Side-chain preferences of a nanobody designed against archaeal ribosomal protein uL13

The target was archaeal uL13, a protein of the large ribosomal subunit, represented by this sequence: MIVYDASDLVVGRLSSHVAKQLLLGKEIKIINCEKAVLTGSKTTLMSKFGNFKNIGKPFHGPFTPRMPDRILRRSIKRMLPHKLARGREAYKRVMCYIGTPEELKDQNIQTLDDANLTRLKSSNYTKLGDLSRLIGKYDK

Its modelled binding site combined helical surfaces with neighbouring strands and loops, and mixed charged, polar and hydrophobic side chains. The binder was a nanobody of 116 residues, starting from this sequence: QLQLVESGGGLVQAGGSLRLSCTASGSTDYFGWFRQGPGKEREFVAVINLDTLRTYYVDSVKGRFTISRDNAKNTLYLQMNSLKSEDTAVYYCAAKLGGDPFRTYWGKGTRVTVSS

Here is the predicted structure of the unmutated complex.
């Protein structure tokens, strides 16, 4: 079992790395998902997460997740061959958490230098927690 | 609005040291430094996450540059040691606010020239 701290990690890069390890049979837990970052402009991110007002209606796709742990877990799912049994089994081996569960505080918590926001050429990144709060406010 | 005021740039010989400072007019979530060398794109140098106090550096400056903060003054420092000619650039202070997560605030820049 591997425990990653998502703090300051880019969602896409973290998800790609985690997906590869899941397909190798690893069990993975990811903590502090609200502190992971997404790249992109306000317009792009709000288009992806804030403008899906038709999601959940007849003739539209599944409800887009708005909670940080669900956003990250969905990003990992998209990088797995989830139409195949081995992809579905791999997906069952990942769990994502907001904050740090008490039972995980004593674990060897790791990070991923290659996924760190320092690998970005721009400062155009936003924490999942900040995005989630913003799009939840627009749901009123 | 967040205002950022840099200081401490100048001319220094290779192997020398210089300390940059940046004072913010308010609270920040990420606080850091970028630089732009002659004919190059702006690049990340160093950042501190003020929620976790974790610091990060681009590989080319690790072990030579140190970021630190004076909480009482809302001031960020970049201590630059063992300077090389490739460190010659305009250095920009940058900050992000949790309440305005899509915007990055920039200082005007301070010039650092490293003579060989």
């Amino acid at each position: 079992m591997i425990v990653y701290d998502a703090s300051d990690l880019v969602v896409g890069r973290l998800s790609s790395h985690v997906a590869k390890q899941l397909l190798l049979g690893k069990e993975i837990k990811i903590i502090n998902c609200e502190k992971a970052v997404l790249t992109g402009s306000k317009t792009t991110l709000m288009s992806k997460f804030g403008n899906f007002k038709n999601i959940g209606k007849p003739f539209h796709g599944p409800f887009t997740p708005r909670m940080p742990d669900r956003i990250l877990r969905r990003s990992i799912k998209r990088m797995l061959p989830h139409k195949l049994a081995r992809g579905r089994e791999a997906y069952k081996r990942v769990m994502c958490y907001i904050g740090t569960p008490e039972e995980l505080k004593d674990q060897n918590i790791q990070t991923l230098d290659d996924a760190n926001l320092t690998r970005l050429k721009s400062s155009n990144y936003t924490k999942l927690g900040d995005l989630s709060r913003l799009i939840g406010k627009y749901d009123k | 609005q967040l205002q950022l005021v840099e200081s401490g740039g100048g001319l220094v010989q290779a192997g020398g040291s210089l300390r940059l400072s940046c004072t913010a007019s308010g609270s920040t979530d990420y606080f850091g430094w970028f630089r732009q060398g002659p004919g190059k794109e702006r690049e990340f140098v160093a950042v501190i996450n003020l929620d976790t106090l974790r610091t990060y550096y681009v590989d080319s400056v690790k072990g030579r540059f140190t970021i630190s903060r004076d909480n009482a003054k809302n001031t960020l420092y970049l201590q630059m040691n063992s300077l090389k000619s490739e460190d010659t650039a305009v250095y920009y202070c940058a900050a992000k606010l949790g309440g305005d997560p899509f915007r990055t605030y920039w200082g005007k820049g301070t010039r650092v020239t490293v003579s060989s």

All structures and binding changes were computed, and none was measured in the laboratory. Residues are numbered sequentially along each chain, without an antibody numbering scheme. Each step made one swap in the parent, meaning the best design up to that point.

The first step, L97I in the binder's CDR3 loop, improved predicted binding. Neither leucine nor isoleucine made steady contact with the target, and a salt bridge from binder D59 to target R119 was lost, so the contacts did not explain the gain. The β-branched isoleucine may have restricted the loop to a useful shape. This variant became the parent.

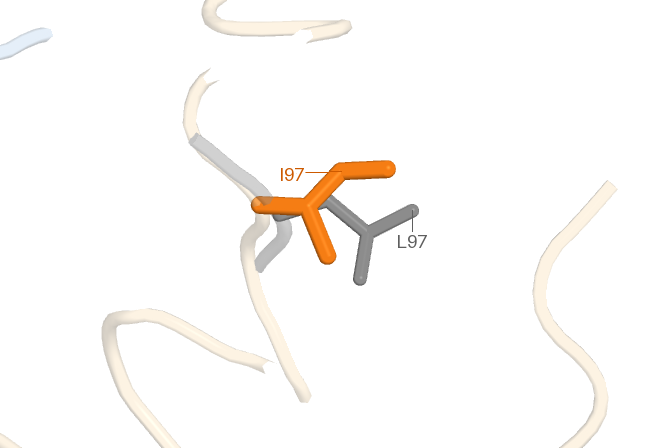
The L97I swap, with the old side chain in gray and the new in orange; target residues, blue in other close-ups, are too distant to appear. Throughout, dashed lines are the polar contacts of just the one model drawn; a bond that most other predictions lack is treated as absent in the text.

Next came K96F, also in CDR3, which was predicted to worsen binding greatly. The lysine had hydrogen-bonded to the backbone of target S123 and Y125 while lying against Y125, whereas the variant could not be placed on the target with confidence. Phenylalanine offers a packing surface but no side-chain donor, which suggested that the hydrogen bonds mattered. K96 was kept.

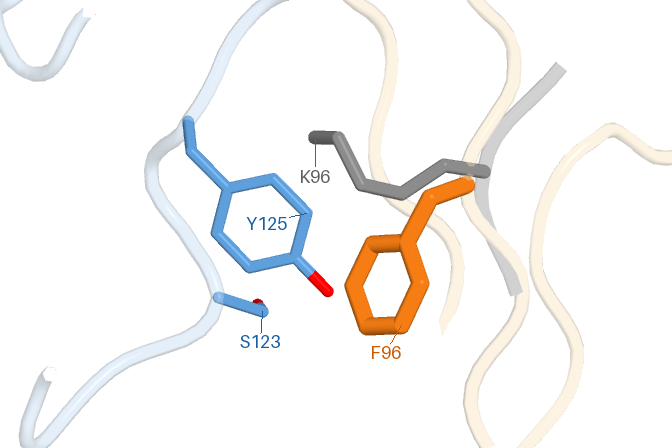
K96F laid onto the parent's pose, beside target S123 and Y125.

What T104N produced, near the end of CDR3, was much weaker computed binding. Like threonine, asparagine rested against target S123 and hydrogen-bonded to both its backbone and its side chain. Elsewhere, binder F34 lost its contact with target S122. So small a change hardly accounted for the penalty, although the longer amide may have altered how this target loop sat against the binder. The parent was retained.

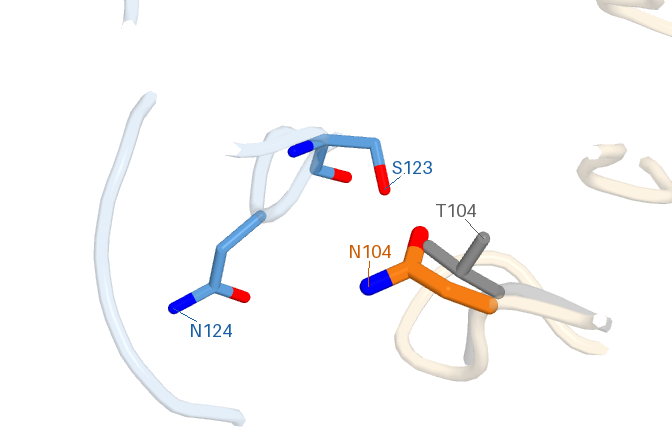
T104N with target S123 and N124.

The Y30H variant, altered in CDR1, was modelled as binding far more weakly than the parent. Tyrosine had donated a hydrogen bond to target D8 and nestled among D8, L117, Y125 and K127; with histidine, no reliable binding arrangement emerged. The smaller, more polar ring probably could not both fill that space and reach the carboxylate. The swap was dropped.

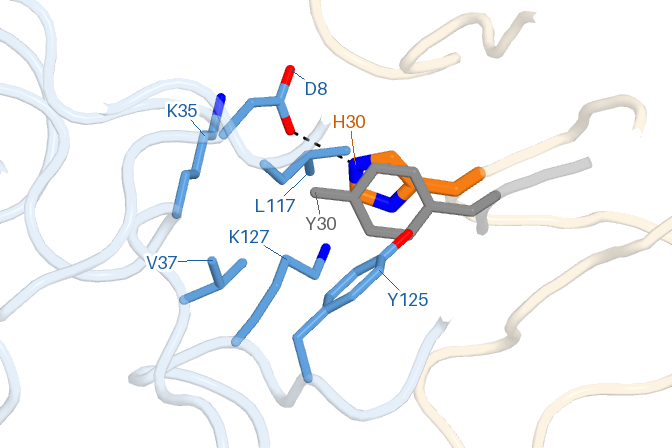
Y30H among target D8, K35, V37, L117, Y125 and K127.

The prediction for P101Y, in CDR3, was a large reduction in affinity. Proline had sat against target D130 and L134, with its backbone hydrogen-bonded to T126, and the tyrosine variant had no dependable placement. A bulky ring may have crowded the target helix, or the loop may have needed proline's rigidity. P101 stayed.

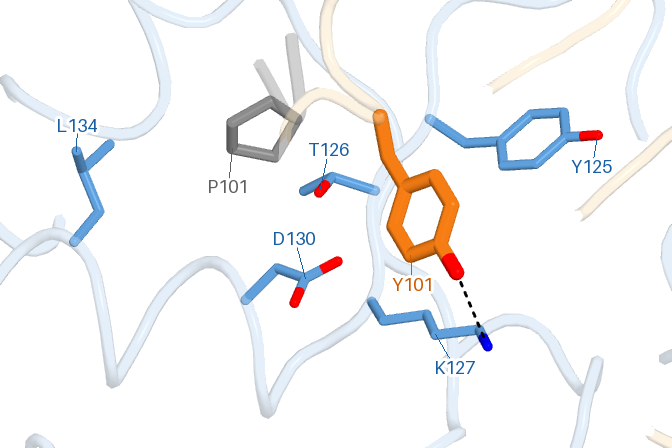
P101Y near target Y125, T126, K127, D130 and L134.

Introduced into the parent, the adjacent swap F102W loosened predicted binding. Phenylalanine had occupied a largely hydrophobic patch formed by target K42, L45, M46, T126, L131 and L134. Tryptophan kept these contacts apart from T126, so the patch appeared to admit the larger indole but to fit a phenyl ring better. The swap was not carried forward.

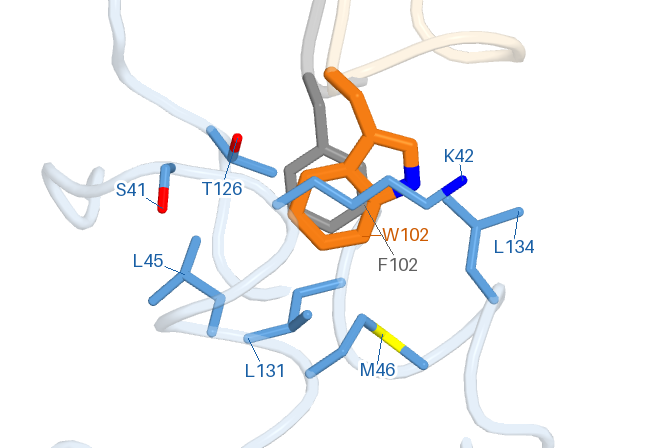
F102W against target K42, L45, M46, T126, L131 and L134.

For Y30N, back in CDR1, the model indicated severely impaired binding. The complex became uncertain, leaving no evidence that asparagine could replace tyrosine's hydrogen bond to target D8 or its packing with L117, Y125 and K127. Histidine and asparagine can both form hydrogen bonds, so the two results suggested that this position also needed tyrosine's reach and broad ring surface. Y30 remained.

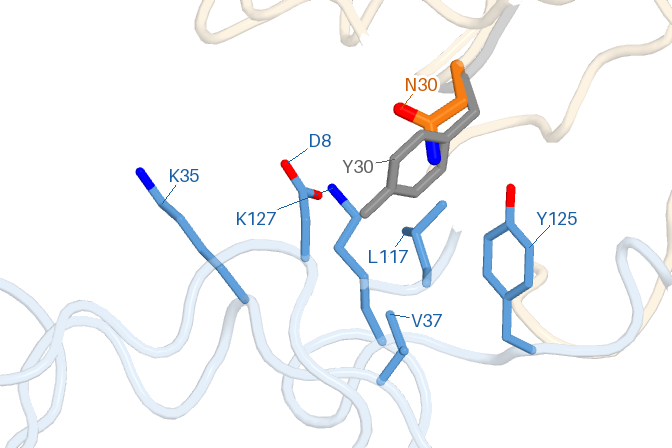
Y30N superimposed on the parent's pose, with target D8, K35, V37, L117, Y125 and K127.

The following step was F31M, at the end of CDR1, which was predicted to improve binding greatly. Neither residue touched the target consistently, so direct contacts offered no explanation. In nanobodies this position usually points into the core and is often methionine. The more flexible side chain may therefore have settled the loop carrying binder D29 and Y30. The new parent contained both L97I and F31M.

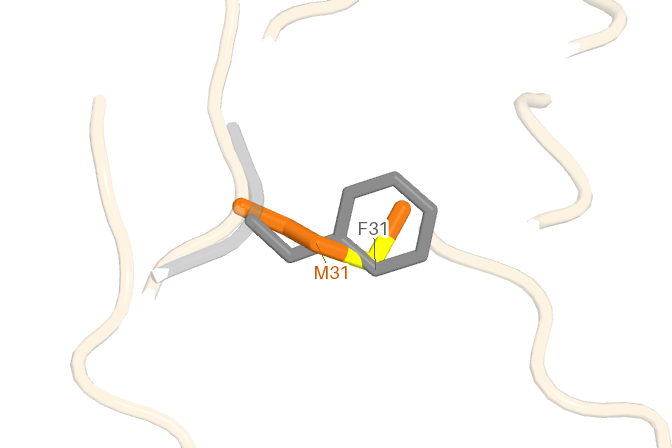
F31M, with no target residue near enough to be drawn.

G99S, in CDR3, produced tighter modelled binding. Glycine had made no steady target contact, and serine only grazed target R133, while binder P101 gained packing against target L134 relative to the parent. Serine permits fewer backbone conformations than glycine, so a steadier loop seemed a likelier cause than the glancing contact itself. G99S joined the two earlier swaps in the parent.

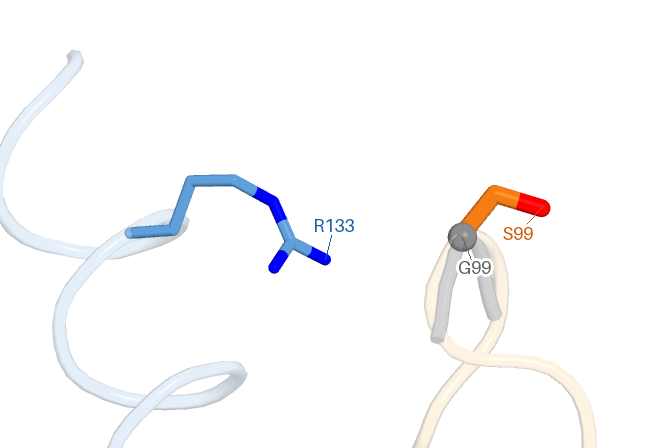
G99S beside target R133.

For the L50W variant, altered in CDR2, predicted binding was about on par with that of the parent. Neither side chain engaged the target steadily. Binder V47 gained a contact with target L117, while binder D51 lost its salt bridge to target K35, and these changes may have offset each other. The larger residue brought no clear benefit, and leucine was kept.

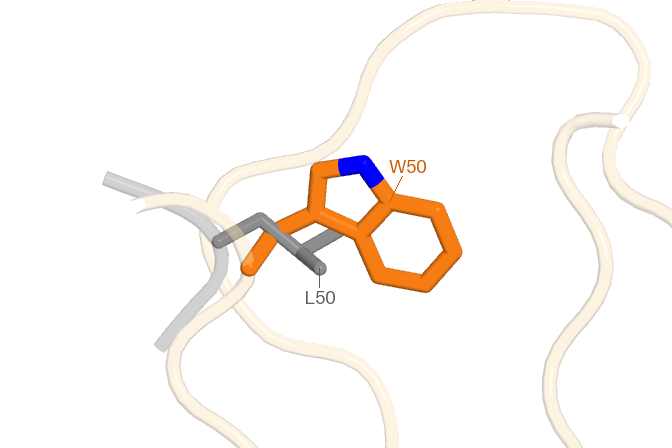
L50W, with no target residue within drawing distance.

D29F, in CDR1, was computed to be strongly affinity-reducing. Aspartate had formed a salt bridge with target K127, although it also lay near the like charge of target D130. Phenylalanine removed the charge altogether, and the variant had no convincing position on the target. Attraction to the lysine seemingly outweighed any repulsion from D130. The parent was unchanged.

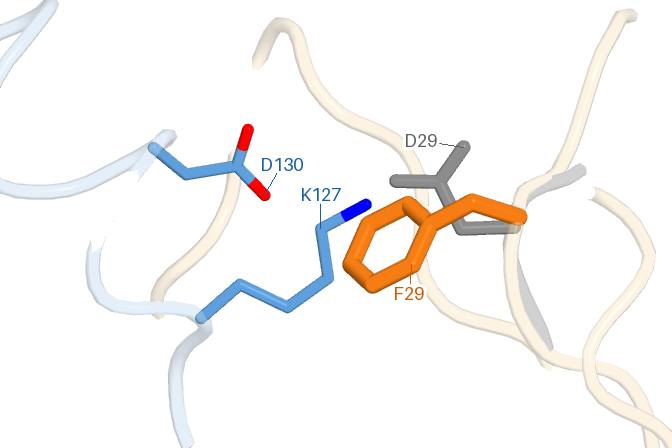
D29F near target K127 and D130.

Built into the parent's CDR2, R54T sharply loosened predicted binding. Arginine had paired with target D5 in a salt bridge, and with threonine the model could not settle on a complex. Being short and neutral, threonine presumably had neither the reach nor the charge for this acidic part of the site. R54 was retained.

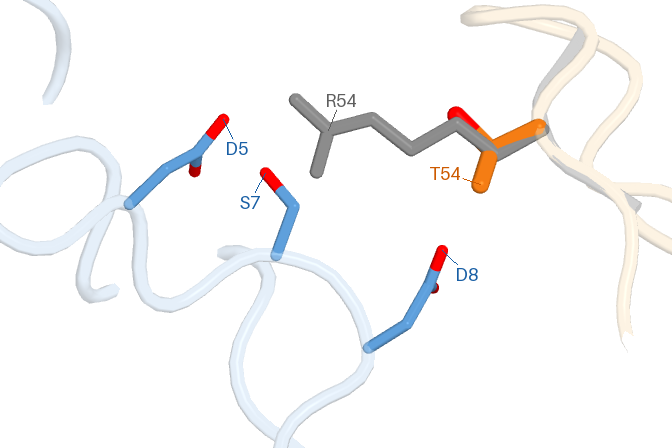
R54T laid onto the parent's pose, near target D5, S7 and D8.

The model reported greatly impaired binding for Y56Q, at the edge of CDR2. This tyrosine had hydrogen-bonded to target D8 and lain across D8, N116, L117 and T118. The glutamine variant gave no trustworthy arrangement. An amide can still donate a hydrogen bond, but it probably could not reproduce the flat aromatic surface against the target loop. The swap was discarded.

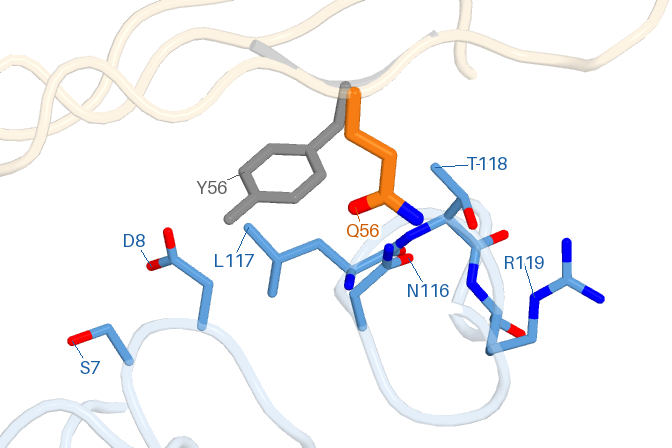
Y56Q overlaid on the parent's pose, with target S7, D8, N116, L117, T118 and R119.

Then came D29W, which was expected to make binding much worse. Tryptophan leaned against target K127 in place of the aspartate's salt bridge. Binder D51 switched its salt bridge from target K35 to K127, and binder Y30 and F44 lost contact with target K127 and K121, respectively. New packing of binder F102 with target L131, and a hydrogen bond from binder T104 to the backbone of target S123, evidently did not compensate. As with D29F, a small acid seemed to suit this position better than an aromatic ring, and D29 stayed.

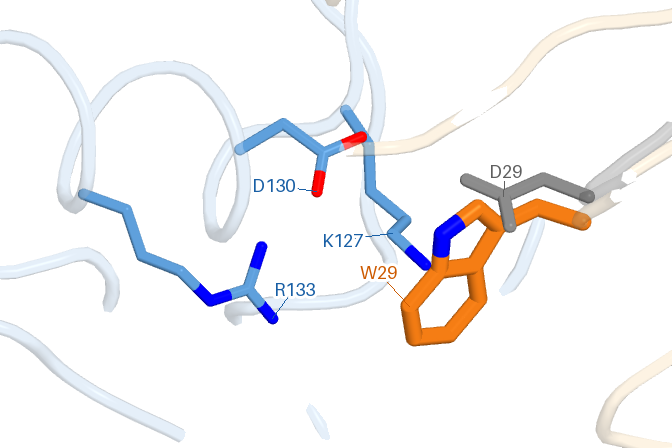
D29W with target K127, D130 and R133.

What D51N produced in CDR2 was far weaker predicted binding. Aspartate had formed a salt bridge with target K35, and the variant could not be positioned reliably. Because asparagine is nearly the same size, the lost charge was the likely cause. However, L50W had lost the same bridge at no evident cost, so the carboxylate may have mattered more broadly, for loop shape or for attraction to the nearby target lysines. D51 was kept.

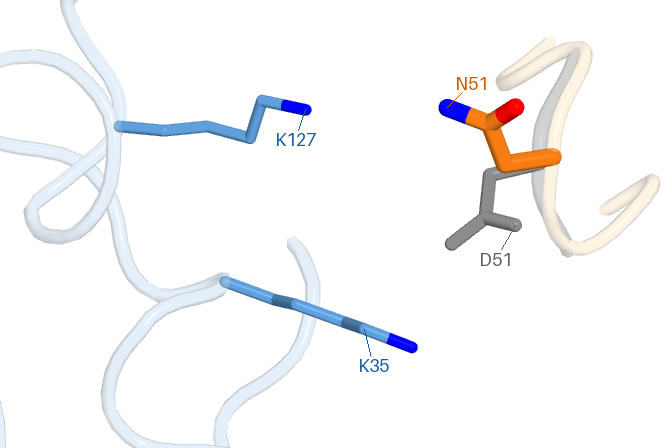
D51N superimposed on the parent's pose, beside target K35 and K127.

The N49Y variant, also in CDR2, was assessed by the model as binding much more weakly than the parent. Asparagine had fitted against target D8 and hydrogen-bonded to it, whereas tyrosine left the complex ill-defined. With binder Y30 and Y56 already gathered around D8, there was probably no room for another large ring. The parent stood.

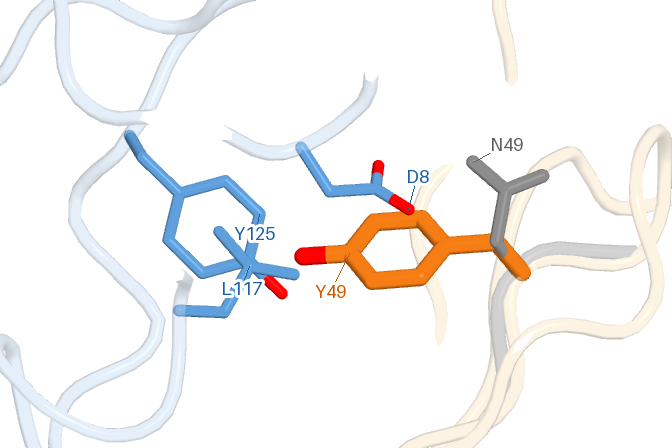
N49Y laid onto the parent's pose, with target D8, L117 and Y125.

T104N, repeated in a parent that now included F31M and G99S, was predicted to reduce affinity. Asparagine preserved threonine's packing and hydrogen bond with target S123 and added a bond to its backbone, but binder F44 lost contact with target K121. The penalty was less severe than before. In both backgrounds a framework phenylalanine lost a contact with this target loop, suggesting that threonine's compact shape mattered more than additional hydrogen bonding. T104 was retained.

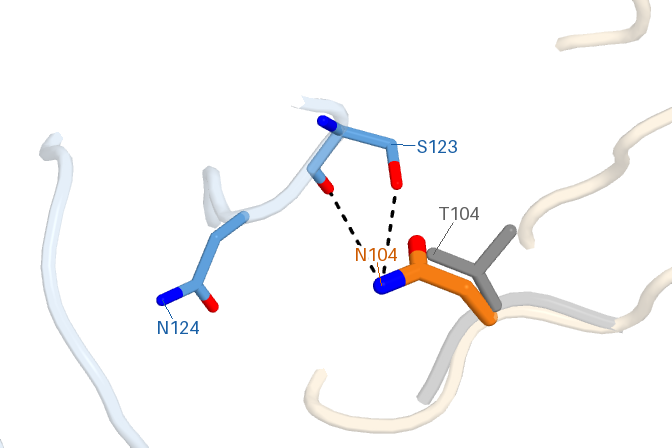
T104N in the later parent, beside target S123 and N124.

The best design overall carried F31M, L97I and G99S. Its interface was modelled with confidence, and its predicted binding was far better than that of the start. Its sequence was: QLQLVESGGGLVQAGGSLRLSCTASGSTDYMGWFRQGPGKEREFVAVINLDTLRTYYVDSVKGRFTISRDNAKNTLYLQMNSLKSEDTAVYYCAAKIGSDPFRTYWGKGTRVTVSS

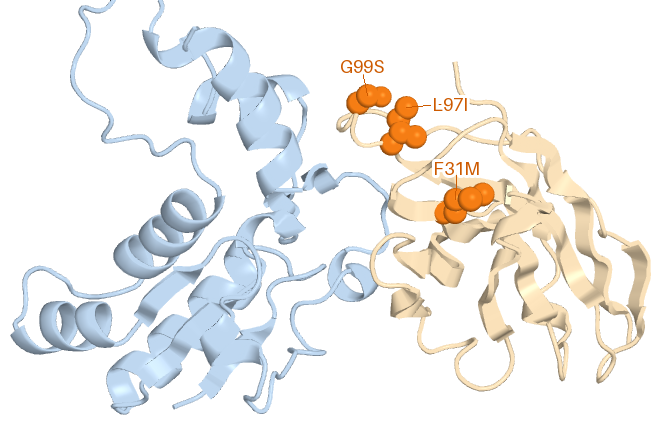
The whole final complex, with the target in pale blue, the binder in pale orange and the side chains changed by F31M, L97I and G99S as orange spheres.

Taken together, the predictions favored a binder that surrounded target D8 with hydrogen-bond donors: tyrosines at 30 and 56, whose rings also covered target L117, and a small asparagine at 49. Around this centre they favored complementary charges, with binder D29 facing target K127, binder D51 facing K35 and binder R54 facing D5. In CDR3 they preferred lysine at 96 to reach the target backbone at S123 and Y125, proline at 101 against the helix, phenylalanine at 102 in the hydrophobic patch, and threonine at 104 beside target S123. Binder F34 and F44 added framework packing but were never varied.

The predicted gains came from positions with little or no target contact, where methionine at 31, isoleucine at 97 and serine at 99 may have supported the binding loops. At the interface itself, the predictions argued against neutralizing the paired charges, shortening the tyrosines, exchanging threonine 104 for asparagine, or placing bulkier aromatic side chains at 29, 49, 96, 101 or 102.